Nanobody substitutions against spore coat protein Z

The site on spore coat protein Z, from Bacillales, is chemically mixed. Its strands and loops place charged and polar groups beside methionine, valine and proline, so a binder has to cover small nonpolar patches without leaving their polar neighbours short of hydrogen-bond partners.

Target sequence: MLGSRRHDCNDVRPDREGNCEGCACSILRNAERGDMFLLLLKGTAEFLALGPGASPQPTEFKFVRFNRETCCATFTFTEQGPPRTLDFIVDCRCICALSPVSD

Starting nanobody: EVQLLESGGGEVQPGGSLRLSCAASGFTFSKYYMSWYRQAPGKQREWVSVISVGGITNYAESVKGRFTISRDNAKNTLYLQMSSLRAEDTAVYYCVRLNMGLDEDPDTPFLYWGQGTLVTVKP

Co-folded model of the target and the binder:
């Protein structure tokens, strides 16, 4: 009987074997259009903040779609002054953490 | 049916204060960015302020430090607290829902507008 296993969210098995590996890829594979997230990219210490100015408030990303062949996740976000909606496309394997945005 | 109903406009002396309210219905208010725009007579509309789903706010430079946007998701209500009002703040103020909704078609207009409420700052 095998004892303990390492608990590692980067080992989450994708629907397509070996291509889009990792916790974020597994979550985004099952995410619905319009789900809102903060994103922490690998190699960074803070949630991603896009936009002009000196105020580094985290960007709220709206999930649009996930491409299981390329591992590309498409989001939109809104610049906060004046509001304009822009696309953000990222390889899900580059995402270290997802934090759901709620009220 | 989406509805945005502004109230709280009126006449005020320079340096005075007003609080605008926007009652929202017909959609899940807490899931949308909300914004205020304004249009002075004979001018194009201009953006005033925005508040995100997570409560992050931003302001046009002309109102920063004088206006405060807030929301009460339990009451489905957006607010704009205006202080230190100036003649240039005279405008119709519009409550606006941004097209960031979870259930919106890509062909839906980006901005859904309220009816507006008039703010007049008398010289």
């Amino acid at each position: 009987m095998l004892g303990s296993r390492r608990h590692d969210c980067n080992d989450v098995r994708p629907d397509r074997e070996g291509n889009c590996e990792g916790c974020a890829c597994s979550i985004l594979r099952n995410a619905e259009r319009g789900d809102m997230f903060l994103l922490l990219l690998k190699g960074t210490a803070e949630f991603l903040a896009l936009g002009p100015g000196a105020s580094p408030q985290p960007t709220e990303f709206k999930f649009v779609r996930f491409n299981r062949e390329t591992c590309c996740a498409t989001f939109t976000f809104t610049e906060q002054g004046p509001p304009r909606t822009l696309d953000f496309i990222v390889d899900c394997r580059c995402i270290c953490a997802l934090s759901p945005v709620s009220d | 049916e989406v509805q945005l109903l502004e109230s709280g406009g009126g006449e005020v002396q320079p340096g005075g204060s007003l609080r605008l309210s926007c009652a929202a219905s017909g959609f899940t208010f807490s899931k949308y960015y909300m914004s205020w725009y304004r249009q002075a007579p004979g001018k194009q509309r201009e953006w005033v302020s925005v508040i995100s789903v997570g409560g992050i706010t931003n302001y046009a430079e002309s109102v920063k430090g004088r206006f405060t946007i807030s929301r009460d998701n339990a009451k489905n209500t957006l607010y704009l607290q205006m202080s230190s009002l100036r003649a240039e703040d005279t405008a119709v103020y519009y409550c606006v829902r941004l097209n960031m909704g979870l259930d919106e078609d890509p062909d839906t207009p980006f901005l859904y507008w309220g009816q507006g409420t008039l703010v007049t700052v008398k010289p």

All structures and effects on binding here are computational predictions, not measurements. Numbering runs sequentially along each chain and follows no antibody scheme. Target residues are always marked as such, and all others are the binder's. Each design is made from the current lead, initially the starting nanobody, and compared with it.

The first design combines Y33→G in CDR1 with N99→S in CDR3. Y33 rests against target T78, and N99 grazes target T85. With both substitutions included, the binder is predicted to track the current lead closely, so neither is kept. Neither new residue holds a steady contact, which suggests that the ring's contact with target T78 is dispensable in this background.

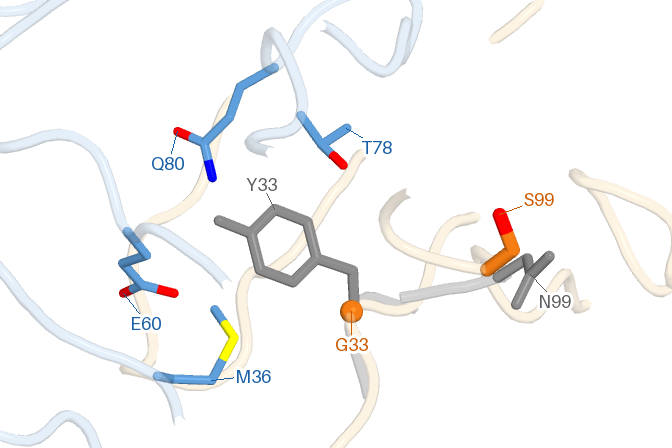
Y33→G and N99→S near target M36, E60, T78 and Q80, with old side chains in gray, new ones in orange and target residues in blue. Each close-up shows one of several predicted models, with close polar atoms joined by dashes; the text counts only contacts that most of the models share.

Next come S30→T in CDR1 and L98→M in CDR3. S30 has no stable partner, while L98 lies against target P83. The pair is predicted to be detrimental to binding and is dropped. The binder can no longer be placed reliably, so its new contacts are unknown. Flexible methionine may fit the proline ring less well than branched leucine, though the threonine could also be responsible.

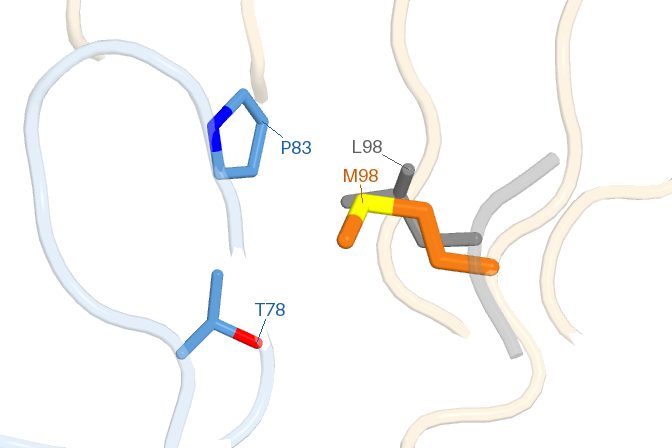
L98→M beside target T78 and P83.

In CDR2, S52→R and N58→K replace a serine that hydrogen-bonds to target E60 and an asparagine that contacts target Q80. The modelling suggests that binding loosens greatly, and the current lead stands. No dependable complex emerges. Although arginine can pair with glutamate, a long side chain may not fit where a small hydroxyl already reaches the acid.

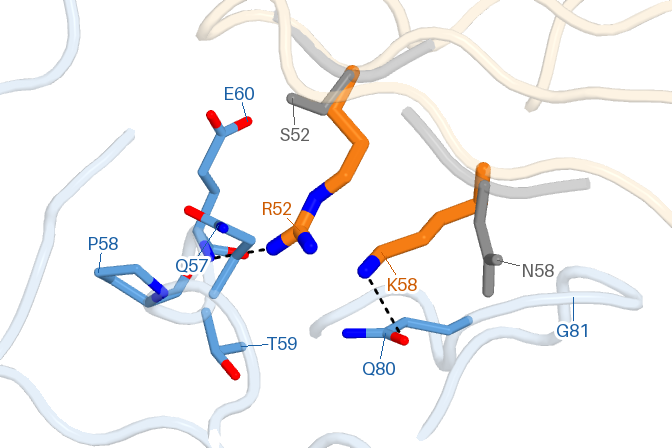
S52→R and N58→K among target Q57, P58, E60 and Q80.

V53→Y and I56→H alter the same loop. V53 touches target V101 and has a backbone hydrogen bond with target E60, while I56 leans on target Q57. This variant is predicted to bind far less strongly and is set aside. Its position on the target is uncertain. Rigid rings in place of aliphatic side chains may keep the CDR2 backbone from approaching target E60.

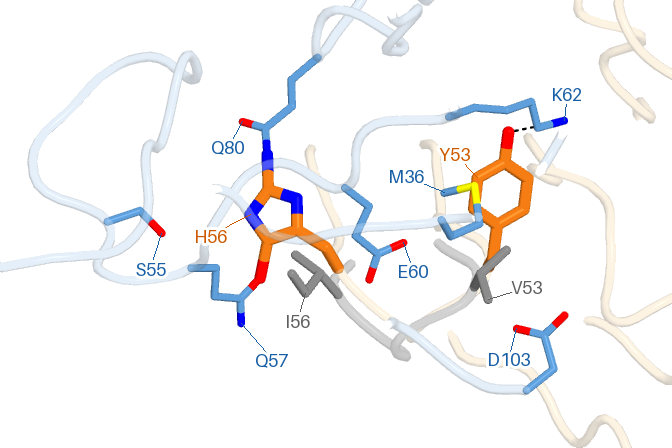
V53→Y and I56→H with target M36, Q57, E60 and Q80.

The next design carries V50→W and S52→Y. V50 sits against target Q80 and P83, and S52 offers its hydroxyl to target E60. With these two, the binder is expected to fall far short of the current lead, and both are discarded. The prediction settles on no clear arrangement. Crowding is plausible, since both large rings replace small residues already in contact with the target.

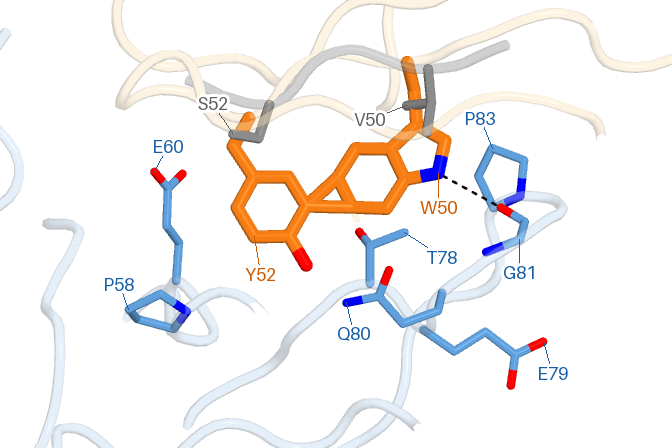
V50→W and S52→Y near target E60, T78, Q80 and P83.

L98→I and L102→P both fall in CDR3, where L98 meets target P83 and L102 only brushes target R33 and G34. The pair is predicted to be highly beneficial for binding, and this design becomes the current lead. I98 keeps the contact with target P83, while P102 lies against target V64 and T76. Proline may help by covering this small, largely nonpolar patch or by reshaping the loop, and β-branched isoleucine may steady the loop's base. Their contributions cannot be separated.

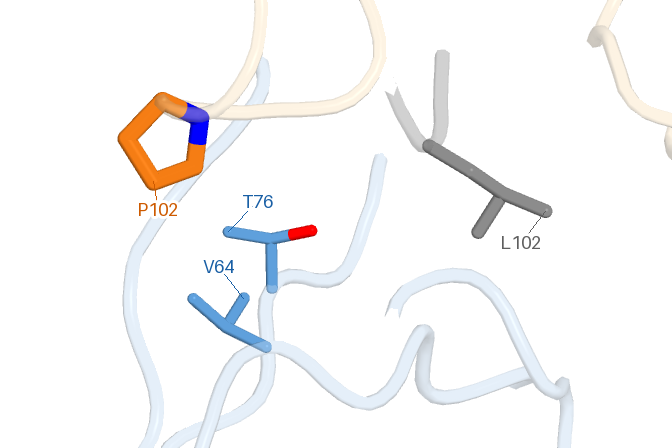
L102→P beside target V64 and T76, with the old binder laid onto the new pose.

On this background, V50→H and G54→W change a valine touching target Q80 and a glycine whose backbone hydrogen-bonds to target E60. The modelled complex suggests much looser binding, so neither is retained. W54 keeps the backbone bond and covers target L38, E60 and V101, but H50 only skims target T78, E79, G81 and P83. M100 gains a contact with target T78, while S30 loses target D103, N99 loses its backbone bond to target T85, and P102 leaves target T76. The added bulk seems to win local contact at the expense of the other loops.

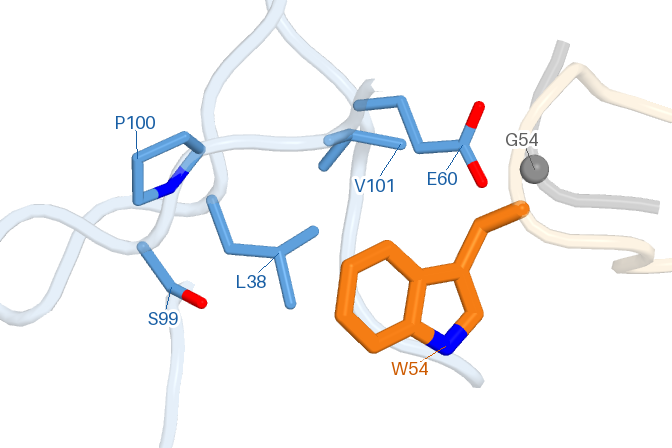
G54→W with target L38, E60 and V101.

V50→R is then paired with M100→D. V50 contacts target Q80, while M100 lies against target M36 and makes a backbone hydrogen bond with target T76. The variant is predicted to bind much less strongly and is not kept. There is no trustworthy geometry to inspect, but both substitutions put charge where nonpolar side chains meet the target, probably at a cost in lost hydration.

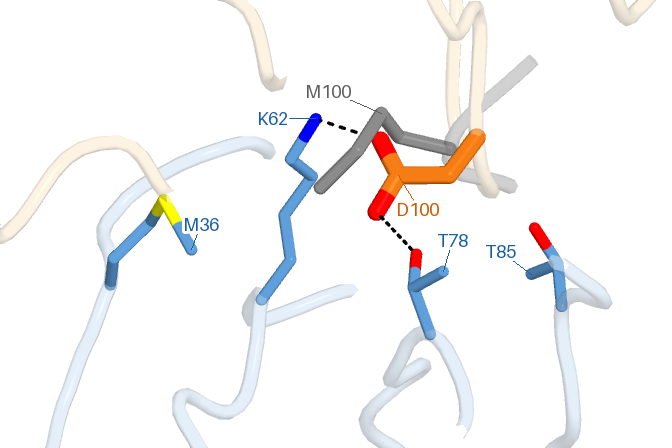
M100→D near target M36, K62, T78 and T85.

Y33→I and S52→R replace two residues that hydrogen-bond to target E60 in the current lead, where Y33 also touches target T78 and Q80. With this pair, the binder is expected to underperform by a wide margin, and the lead is unchanged. Its placement is unresolved. Because removal of the Y33 ring was tolerated earlier, suspicion falls more on the arginine, although the background differs.

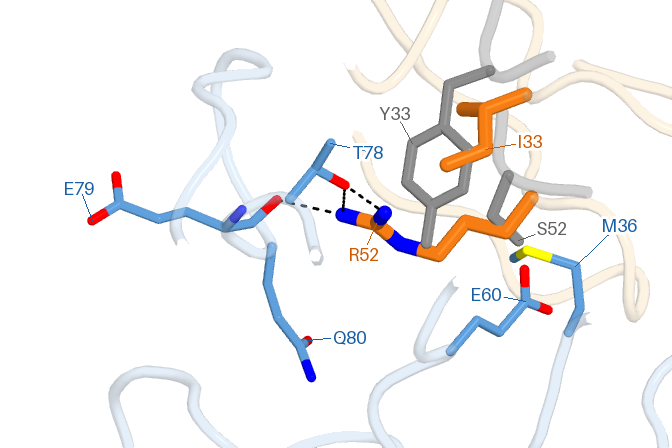
Y33→I and S52→R around target E60, T78 and Q80.

The following design makes S30→R and P102→G. S30 now hydrogen-bonds to target D103, and P102 covers target V64 and T76. Together they are predicted to be beneficial for binding, and the design becomes the current lead. R30 has no steady partner and Y33 loses its hydrogen bond to target E60, but G102 forms a backbone hydrogen bond with target R33. Glycine may let the loop turn to make that bond, though a longer-range effect of the arginine's charge is also possible. Proline itself is evidently not required.

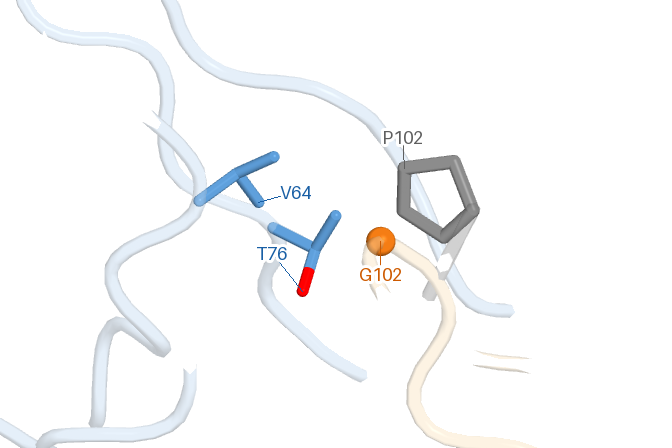
P102→G beside target V64 and T76.

G55→Q and G102→W add side chains to two glycines, the first in faint contact with target E60 and the second bonded through its backbone to target R33. The modelled complex suggests essentially unchanged binding, and the glycines stay. Q55 hydrogen-bonds to target D103, while W102 rests on target V64 and T76 and hydrogen-bonds to target D87. These gains may merely offset the lost bond to target R33 and the cost of ordering larger side chains.

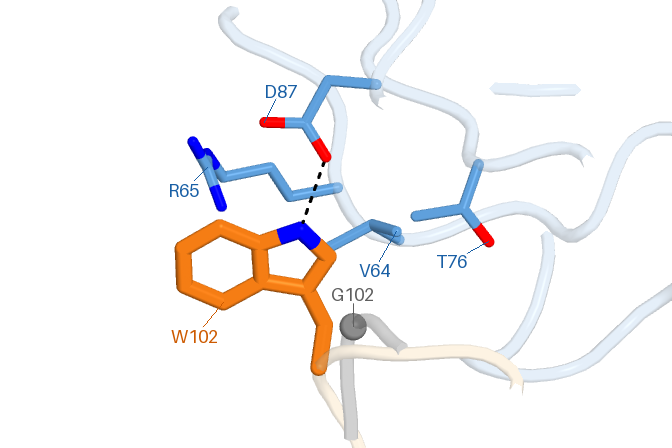
G102→W with target V64, R65, T76 and D87.

M100→D and G101→A change adjacent CDR3 residues. M100 contacts target M36, and backbone hydrogen bonds link M100 to target T76 and G101 to target K62. The variant is predicted to bind far less strongly and is dropped. D100 forms a salt bridge with target K62 and touches target T85, while A101 only grazes target R33 and T76. Binder D103 loses its own salt bridge to target K62, and N99 loses its backbone bond to target T85. The new aspartate appears to compete for a lysine that already has a partner, and the alanine may add to the disruption.

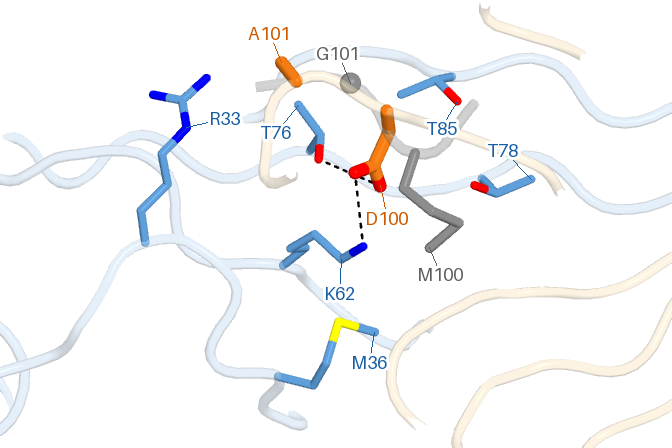
M100→D and G101→A among target R33, M36, K62, T76 and T85.

S35→K comes with V53→Y. S35 makes slight contact with target P83, and V53 now lies against target M36 while keeping its backbone bond with target E60. With both included, the binder is expected to fall far below the current lead, so neither is carried forward. No reliable binding geometry is found. Both designs containing Y53 fare poorly, hinting at limited room there, but a partly buried lysine could be costly too.

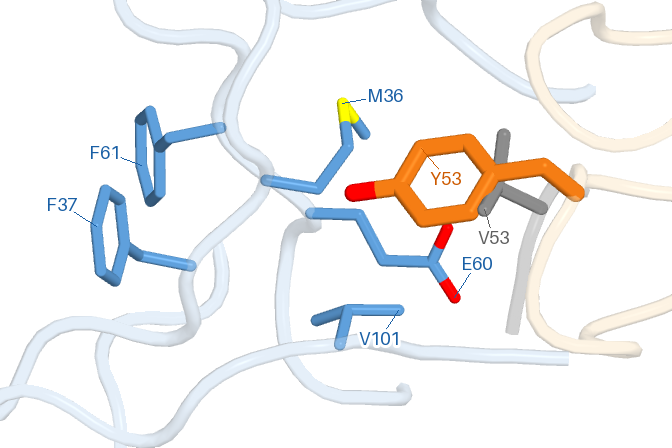
V53→Y near target M36, E60 and V101, with the variant laid onto the earlier design's pose.

Y33→F and S52→R replace the tyrosine touching target T78 and Q80 and the serine bonded to target E60. The combination is predicted to be strongly detrimental to binding and is set aside. F33 contacts target M36, E60 and T78. R52 lies along target E60 but hydrogen-bonds to the backbone of target P58. N58 gains a hydrogen bond to target Q57 and M100 a contact with target F77, yet target Q80 loses its contact with V50 and its hydrogen bonds with I56 and N58. Accommodating arginine may pull CDR2 away from that target loop, consistent with the other R52 designs.

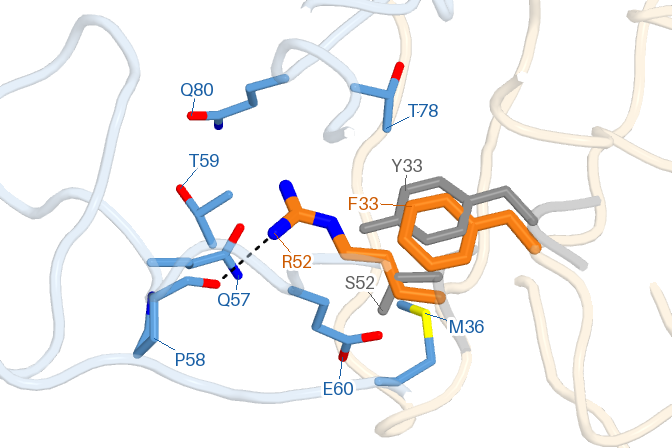
Y33→F and S52→R with target M36, P58, E60, T78 and Q80.

N58→Y and G101→A affect CDR2 and CDR3. N58 hydrogen-bonds to the backbone of target Q80, and the G101 backbone bonds to target K62. The modelled complex suggests far looser binding, and the current lead stands. Y58 still touches target Q80 but lacks the hydrogen bond, and A101 only brushes target K62, T76 and T85. Y33, V50 and I56 lose their links to target Q80, although I56 gains contact with target E60 and M100 with target F77. Hydrogen bonds disappear at both substituted positions, so either change could explain the result.

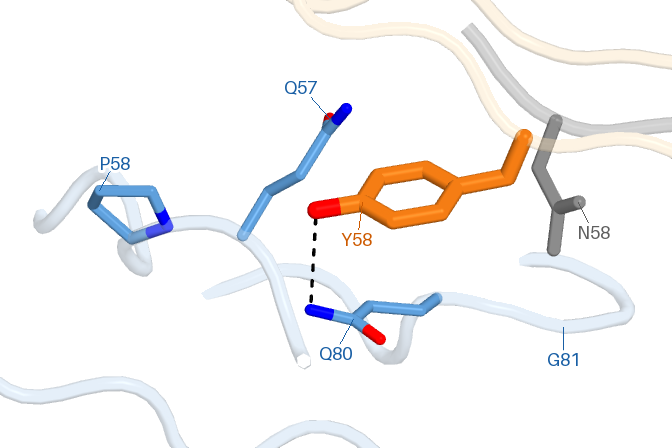
N58→Y beside target Q57, P58, Q80 and G81.

T57→K and D103→E change a threonine in glancing contact with target Q80 and the aspartate paired with target K62. This variant is predicted to bind about as strongly as the current lead, which is retained. K57 remains marginal to target Q80, and E103 preserves the salt bridge, suggesting that charge matters more than length at binder position 103.

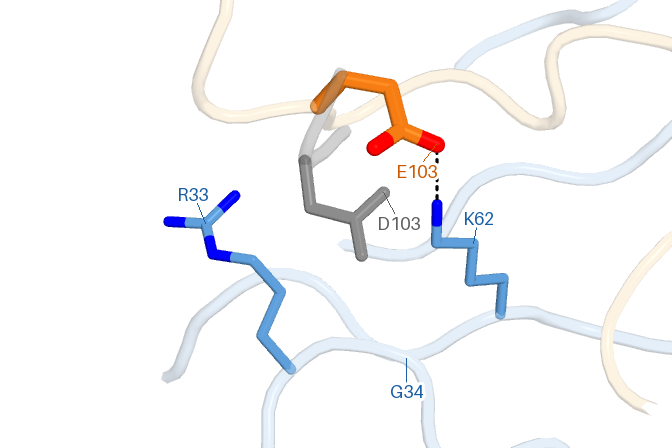
Binder D103→E near target R33, G34 and K62.

The best design overall carries S30→R, L98→I and L102→G, the last reached by way of proline. It is predicted to bind far better than the starting nanobody, and its interface is modelled with confidence.

Final sequence: EVQLLESGGGEVQPGGSLRLSCAASGFTFRKYYMSWYRQAPGKQREWVSVISVGGITNYAESVKGRFTISRDNAKNTLYLQMSSLRAEDTAVYYCVRINMGGDEDPDTPFLYWGQGTLVTVKP

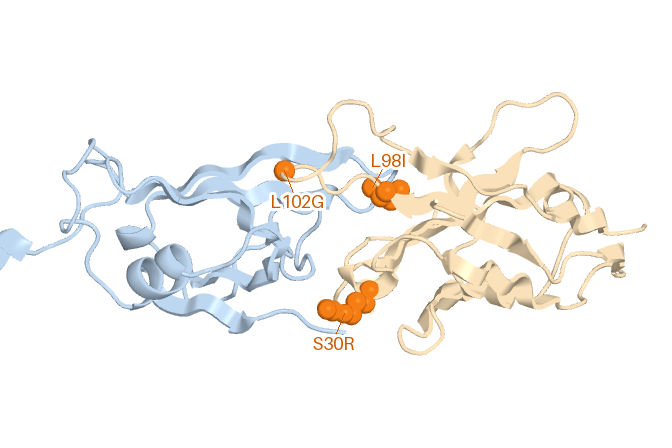
The whole final complex, with the target in pale blue, the binder in pale orange and side chains that differ from the start as orange spheres.

Because every design changes two residues, preferences at single positions are inferences. In CDR2, the predictions favor compact residues around target E60: a small hydroxyl at S52, with V53 and G54 supplying backbone hydrogen bonds. Target Q80 is held by aliphatic V50 and I56, the amide of N58 and the seemingly less essential Y33. Nonpolar W47, I98 and F110 gather around target P83, though W47 and F110 are untested.

In CDR3, the predictions favor backbone hydrogen bonds from residues 99 to 102 to target T85, T76, K62 and R33, respectively. They also favor methionine at 100 against target M36, glycine at 101, and an acid of either length at 103 for target K62. Position 102 is more permissive, with glycine, proline and tryptophan all appearing in well-ranked designs. The changes to avoid are bulky or positively charged residues at 50 and 52, aromatic rings at 53 and 54, loss of the amide at 58, aspartate at 100 and alanine at 101. On this surface, the predictions favor preserving the existing hydrogen bonds over adding contacts that displace them.